User: The target is a putative sterol carrier protein from Desulfitobacterium, possibly one domain of it, and the binder is a nanobody.

Target sequence: MNSPKALMDDFIKKTEEKAELTSSINGVYQYDFSASDHGVWSVTFENGKAVYKEGEVQDPVVTIKAKFDTFVDFYQGKLNAMSAVMTGKIKIKGNMSAAMKMQQFL

Starting nanobody: EVKLVESGGGLVQPGGSLRLSCAASGRSISTAIMGWYRQTPGKQRDLVAGIDPGLDTVYGDSVKGRFTISRDNTKNTVYLQMNSLKPEDTAVYYCAAYVIDRRTGELLTYWGQGTQVTVSS

In silico complex, binder last:
Amino acid sequence: MNSPKALMDDFIKKTEEKAELTSSINGVYQYDFSASDHGVWSVTFENGKAVYKEGEVQDPVVTIKAKFDTFVDFYQGKLNAMSAVMTGKIKIKGNMSAAMKMQQFL
Amino acid sequence: EVKLVESGGGLVQPGGSLRLSCAASGRSISTAIMGWYRQTPGKQRDLVAGIDPGLDTVYGDSVKGRFTISRDNTKNTVYLQMNSLKPEDTAVYYCAAYVIDRRTGELLTYWGQGTQVTVSS
Repeated sequence: MNSPKALMDDFIKKTEEKAELTSSINGVYQYDFSASDHGVWSVTFENGKAVYKEGEVQDPVVTIKAKFDTFVDFYQGKLNAMSAVMTGKIKIKGNMSAAMKMQQFL
Repeated sequence: EVKLVESGGGLVQPGGSLRLSCAASGRSISTAIMGWYRQTPGKQRDLVAGIDPGLDTVYGDSVKGRFTISRDNTKNTVYLQMNSLKPEDTAVYYCAAYVIDRRTGELLTYWGQGTQVTVSS
């Protein structure tokens, strides 16, 4: 993954592959990659579907803040979510349990 | 505000066991990620173990299979059972809590004062 858009395209495919898990989730998940100049992104889960966009959103369920390359390591299974939080590599604002659940797609 | 107090450290022979306790006050830890870290002089704190609200755990490679983290939310306490202790486990052990500030939504980290564990050969 060399861009947030490529990662988001891949993630949407994973949400389509895991339809039962996707249907159990509602709300907006924000991914803030601004510390590495990769923008702010969000995934909206609604009615069993997930879509993404670039741009800040109001009142997300959770914001996950990380450098993009760090998030790619997490996305590829090279970095556990709990370990990332505990070592300061990923910061979480909002619903921590919701953030931890997202690893189930990967 | 969360206050963390570690206990249970001490001197033990190689192959021995210790159980560390971390009593939290000020706020329930039931929704927190809790962890244990250790630090030797001149080095950064190393992650030893972590446990989330769902009871999933992580361990540092050097302690996996020997140490067990657990939590008792009714006592607002986290434990570290340390078995098969080695001289390289000698360190100050710190409890940490990762909690969301209800007012701002920010993740806050709280640390205990630490408890010394010495494994003497």

What is the site like?

Advisor: It combines a largely hydrophobic helical surface, including target M82, V85, M86 and M96, with lysine-bearing strands and a loop at G94. Numbering is sequential along each chain, with no antibody scheme. All structures and binding outcomes here are computational estimates, and none has been measured.

User: The first trial changes the binder's G to L at position 50 in CDR2, and G to V at position 105 in CDR3. What happens?

Advisor: The pair comes out far behind in the prediction. In the starting design, G50 grazes target M82 and M86, while G105 shares a backbone hydrogen bond with target G94. The variant cannot be placed reliably, and this trial does not separate the substitutions. The start remains the parent sequence, the best design so far, on which each trial builds.

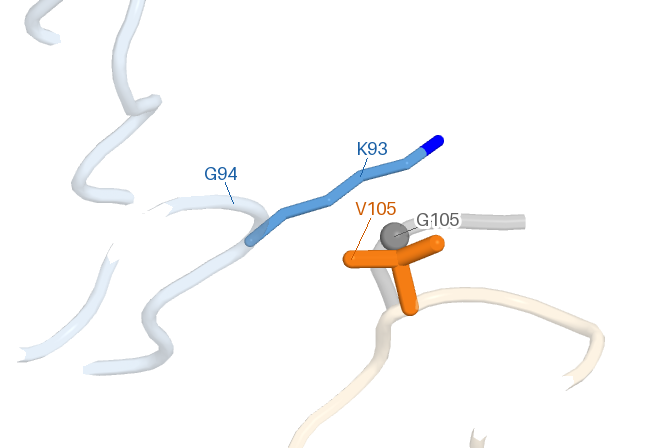
G to V at position 105 is shown with the old residue in gray, the new in orange, and target K93 and G94 in blue. In every panel, a dashed line is a polar contact in that particular model; the description keeps to bonds found in a majority of the models.

User: And G to L at position 50 alone?

Advisor: Predicted binding is much weaker, again without a dependable pose, so this substitution is enough to do the damage. Glycine has no side chain, and leucine probably takes up room needed by target M82 and M86.

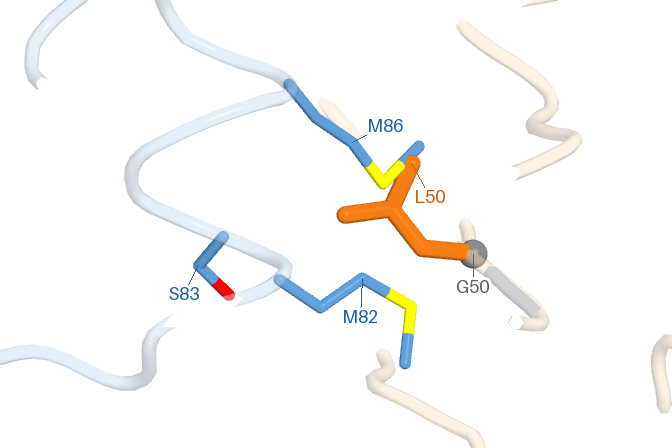
G to L at position 50 is overlaid on the parent pose, beside target M82, S83 and M86.

User: What about G to K at position 50, with T to I at position 104 in CDR3?

Advisor: By the model, this variant is far less likely to bind. T104 only brushes target K93 in the parent sequence, and the new contacts are too uncertain to read. Lysine may crowd the target methionines, as suspected for leucine, though isoleucine's share is unknown.

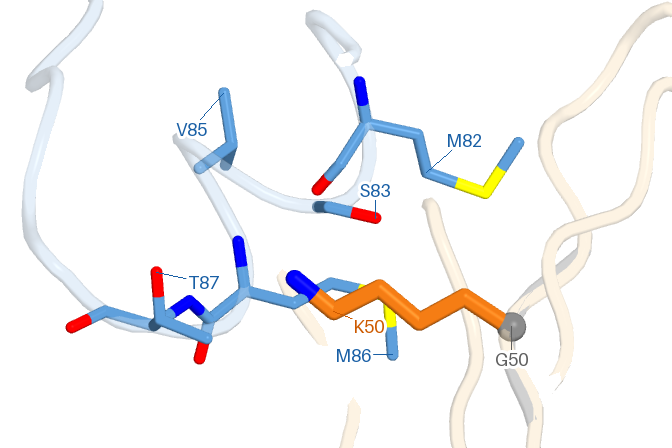
G to K at position 50 is overlaid on the parent pose, with target M82, S83, V85, M86 and T87.

User: How does G to I at position 35 in CDR1 fare?

Advisor: It falls far behind in the prediction. G35 lies just within reach of target M86, and with isoleucine no trustworthy pose emerges. This glycine, too, may leave space for the methionine.

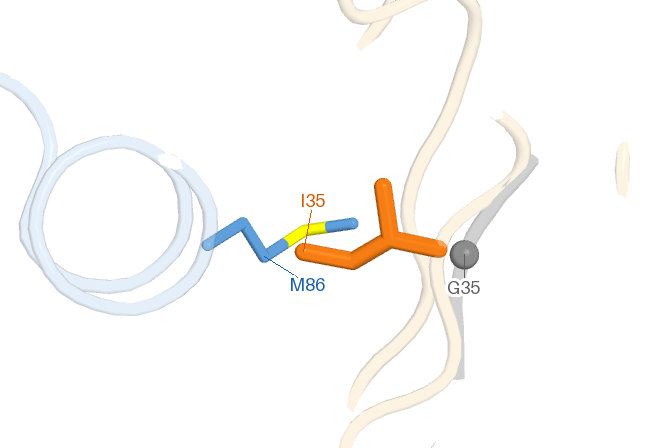
G to I at position 35 is overlaid on the parent pose, next to target M86.

User: What does L to W at position 107 in CDR3 do?

Advisor: Predicted binding is stronger, and this becomes the parent sequence. Leucine rests against target M96 and makes a backbone hydrogen bond with I92. Tryptophan gives up that bond but lies against both residues and hydrogen bonds to the backbone of target G94. Its broad ring and NH donor plausibly suit a hydrophobic patch edged by exposed backbone. Elsewhere, binder L47 gains contact with target S83 and T87, while binder I33 loses target V85 and M100, and binder I100 loses target M96.

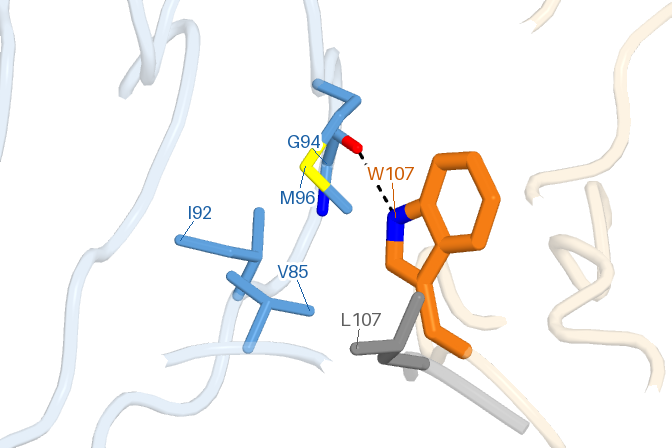
L to W at position 107 is shown with target V85, I92, G94 and M96.

User: And Y to F at position 98 in CDR3?

Advisor: The prediction is about level, so the parent sequence keeps tyrosine. Phenylalanine still leans on target M86 but lacks the hydroxyl that bonds to its backbone. That suggests the hydrogen bond adds little overall.

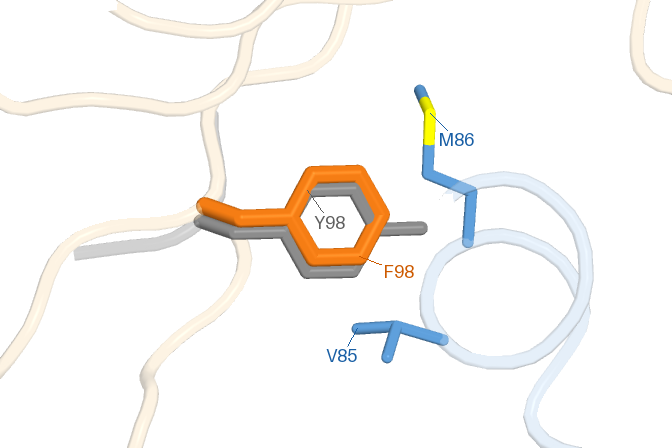
Y to F at position 98 is shown beside target V85 and M86.

User: Suppose G to T at position 105 comes with W to L at position 107?

Advisor: That comes out behind in the prediction. T105 keeps the backbone bond to target G94 and adds contact with K93. L107 recovers its backbone bond to target I92, but tryptophan's packing on I92 and M96 and its bond to G94 are gone. Given the earlier gain from W107 alone, its removal is the likelier cause.

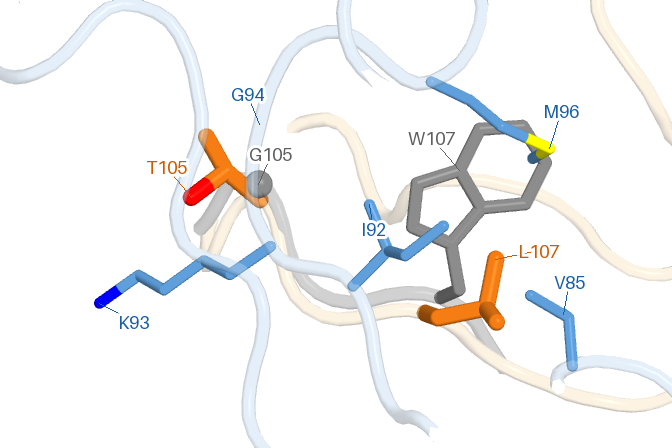
W to L at position 107 and G to T at position 105 appear with target V85, I92, K93, G94 and M96.

User: What about Y to F at position 98 together with E to W at position 106 in CDR3?

Advisor: The pair comes out far ahead in the prediction, and both substitutions join W107 in the parent sequence. E106 touches only target K93, forming a salt bridge, whereas W106 spreads across target K65, K91, I92 and K93. F98 contacts target V85 as well as M86, and binder W107 gains a backbone bond with target I92.

Since F98 alone changes little, W106 probably drives the gain. Lysines have long hydrocarbon stems that can lie against an aromatic ring, so a lysine-rich surface need not call for an acid.

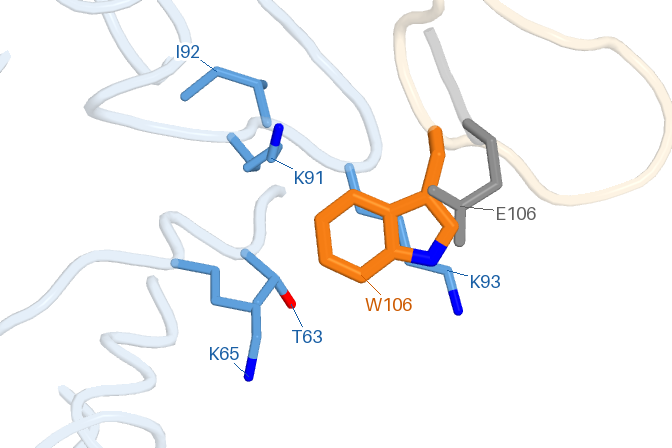
E to W at position 106 is shown with target T63, K65, K91, I92 and K93.

User: How about I to L at position 33 in CDR1, with W to E at position 106?

Advisor: Predicted binding is much weaker. L33 holds on to target M82 and M86 but loses M96. E106 restores the salt bridge to target K93 while giving up K65, K91 and I92, and binder W107 loses its backbone bond to I92. The salt bridge seems a poor trade for broad packing, although L33 may contribute.

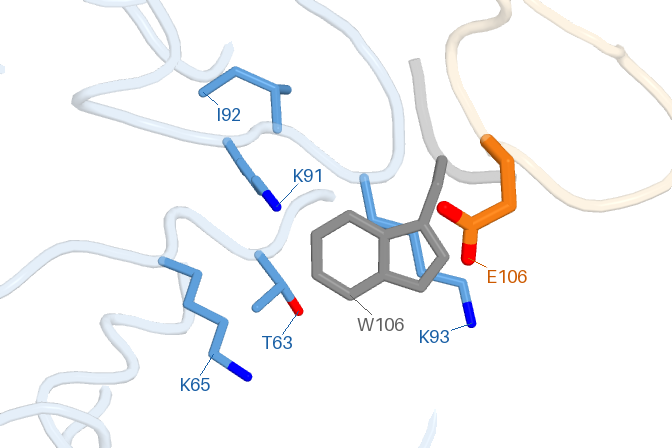
W to E at position 106 appears beside target T63, K65, K91, I92 and K93.

User: What follows from V to E at position 58 in CDR2, plus W to F at position 106?

Advisor: The model makes this design far less likely to bind. V58 sits against target M82, whereas E58 only skims N80 and M82. F106 reaches target I92 and K93 but misses K65 and K91. Binder I33 and L47 also lose their packing on target M86, and Y37 its hydrogen bond there, though binder T109 gains one. A charge beside methionine and a smaller ring could both be costly.

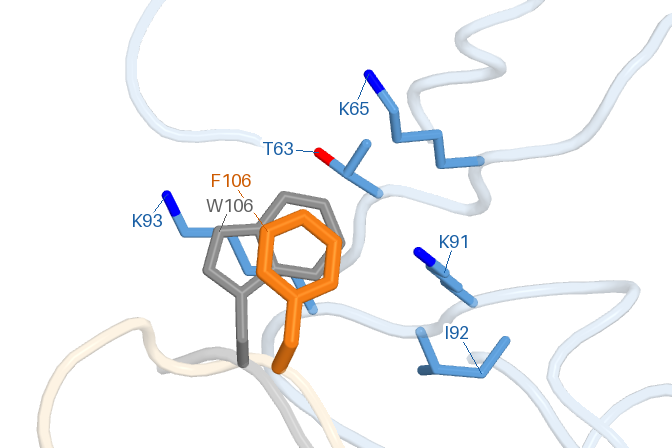
W to F at position 106 is drawn with target T63, K65, K91, I92 and K93.

User: And W to T at position 107?

Advisor: It trails the parent sequence in the prediction. Threonine keeps the contact with target M96 and the backbone bond to I92, even adding another hydrogen bond there. It loses the packing against I92 and the bond to G94, and the added bond apparently does not make up for them.

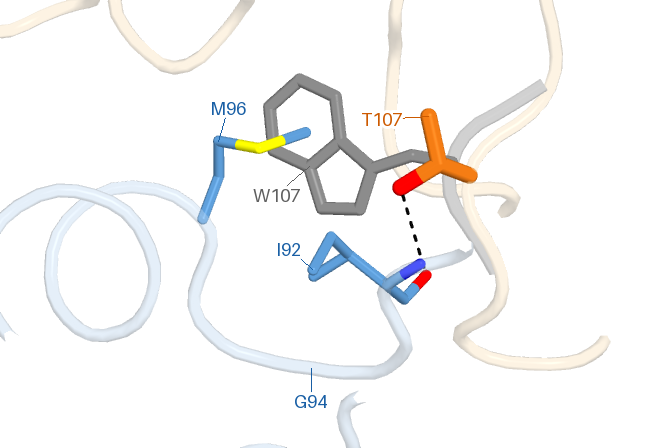
W to T at position 107 is shown with target I92, G94 and M96.

User: What does W to Y at position 106 give?

Advisor: Much weaker predicted binding. Tyrosine covers target I92 and K93 but no longer meets K65 or K91. This single substitution suggests that an aromatic ring is not enough, and that the reach of tryptophan's fused rings matters.

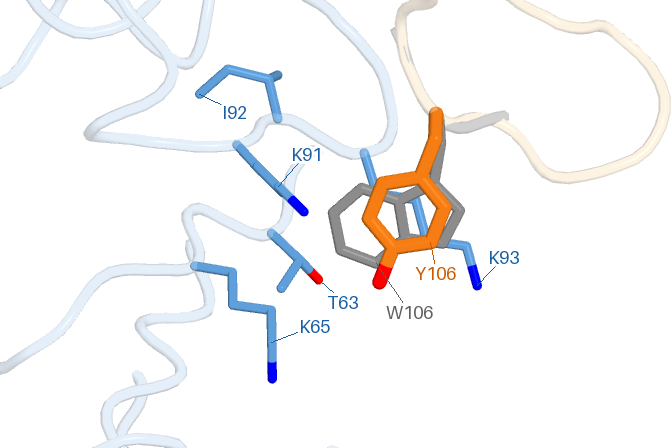
W to Y at position 106 appears with target T63, K65, K91, I92 and K93.

User: How does G to Q at position 105 compare?

Advisor: Predicted binding is essentially unchanged, and the parent sequence keeps glycine. Glutamine preserves the backbone bond with target G94 and adds contact with K93, to no evident benefit. There appears to be room for a side chain here, with the backbone doing the useful work.

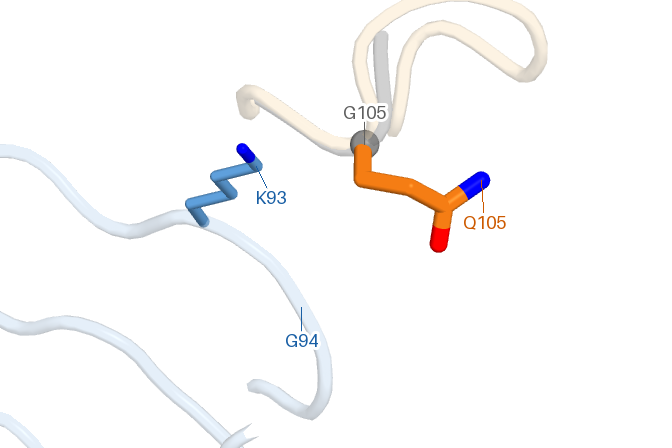
G to Q at position 105 is shown beside target K93 and G94.

User: What about W to L at position 106 and W to Y at position 107?

Advisor: Together they land far behind in the prediction. L106 touches only target K93 and G94. Y107 meets target V85 and M96 but lacks tryptophan's hydrogen bonds to I92 and G94, and binder G105 also loses its bond to G94. CDR3 seems to lose its alignment along the strand, though neither substitution can be singled out.

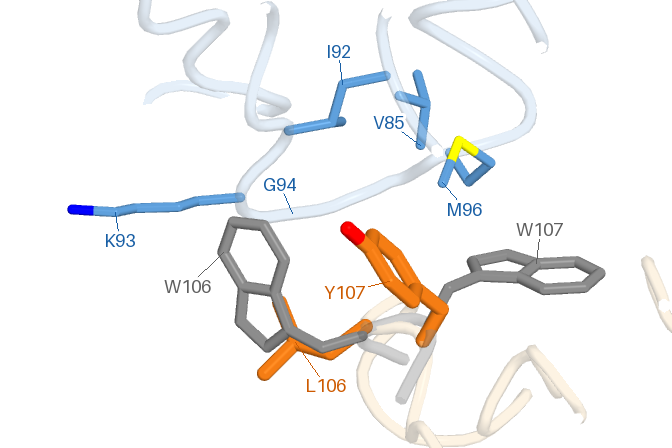
W to Y at position 107 and W to L at position 106 appear with target V85, I92, K93, G94 and M96, with the parent overlaid on the new pose.

User: And I to Y at position 33, with F to M at position 98?

Advisor: This variant is less likely to bind, by the model. Y33 retains target M96 but loses M82 and M86, while M98 keeps target V85 and M86 and adds M96. In the binder's framework, Y37 loses its hydrogen bond to target M86, and L47 loses M86 and T87. The fit around M86 may be disturbed by either substitution or both.

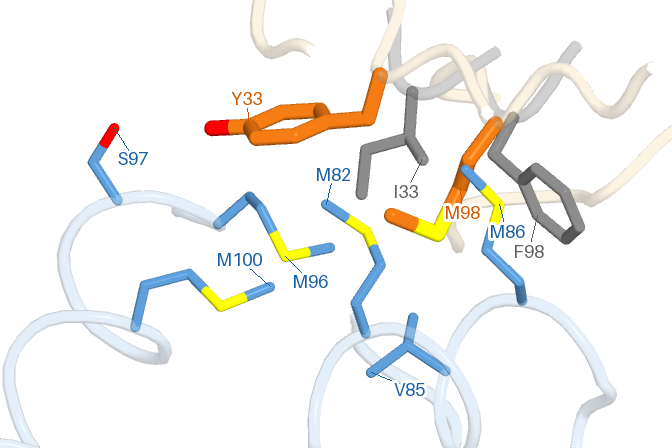
I to Y at position 33 and F to M at position 98 are shown with target M82, V85, M86, M96, S97 and M100.

User: What happens with T to Q at position 104 and W to D at position 106?

Advisor: Predicted binding is far weaker. Q104 loses threonine's faint touch on target K93, and D106 merely grazes G94 instead of covering the lysines. Binder W107 picks up target V85 but loses its hydrogen bonds to I92 and G94. Losing W106 is the likelier cause, as every replacement tried there fares poorly, but Q104 is not tested alone.

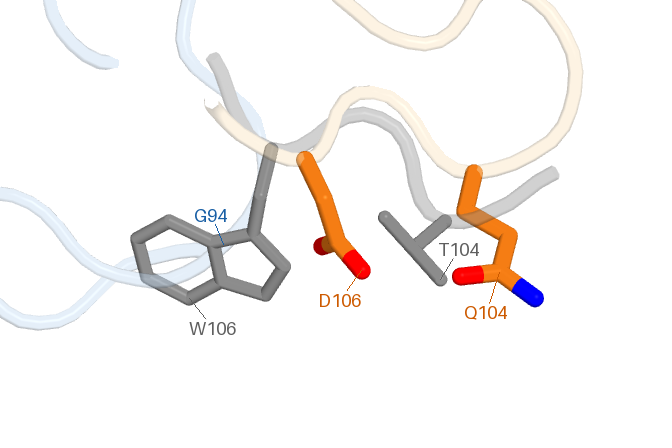
W to D at position 106 and T to Q at position 104 appear with target G94, with the parent overlaid on the new pose.

User: Which design is best overall?

Advisor: The one carrying Y to F at position 98, E to W at position 106 and L to W at position 107. It comes out far ahead of the start in the prediction, with a confidently modelled interface.

Final sequence: EVKLVESGGGLVQPGGSLRLSCAASGRSISTAIMGWYRQTPGKQRDLVAGIDPGLDTVYGDSVKGRFTISRDNTKNTVYLQMNSLKPEDTAVYYCAAFVIDRRTGWWLTYWGQGTQVTVSS

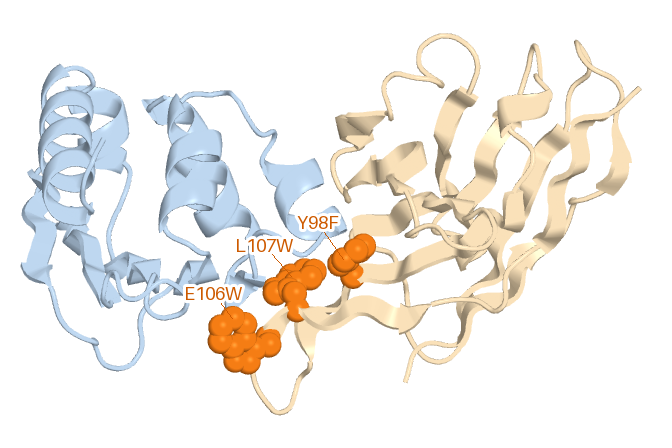
The whole final complex shows the target in pale blue and the binder in pale orange, with side chains that differ from the start as orange spheres.

User: What does this target want from a binder?

Advisor: The predictions favor neighboring tryptophans in CDR3. W106 spans target K65, K91, I92 and K93, while W107 lies on I92 and M96. Hydrogen bonds from binder positions 105 and 107 to the backbone of target I92 and G94 appear to align the loop.

On the helical surface, the favored design surrounds the target's methionines with hydrophobic I33, Y37, L47, V58 and F98, with binder D52 also against target M82. Position 98 accepts tyrosine or phenylalanine where they are compared directly, and position 105 tolerates glutamine.

The predictions also favor keeping glycine at binder positions 35 and 50, near target M86. They argue against bulky side chains there, against smaller replacements for either tryptophan, and against choosing an acid at position 106 simply because the target offers lysines.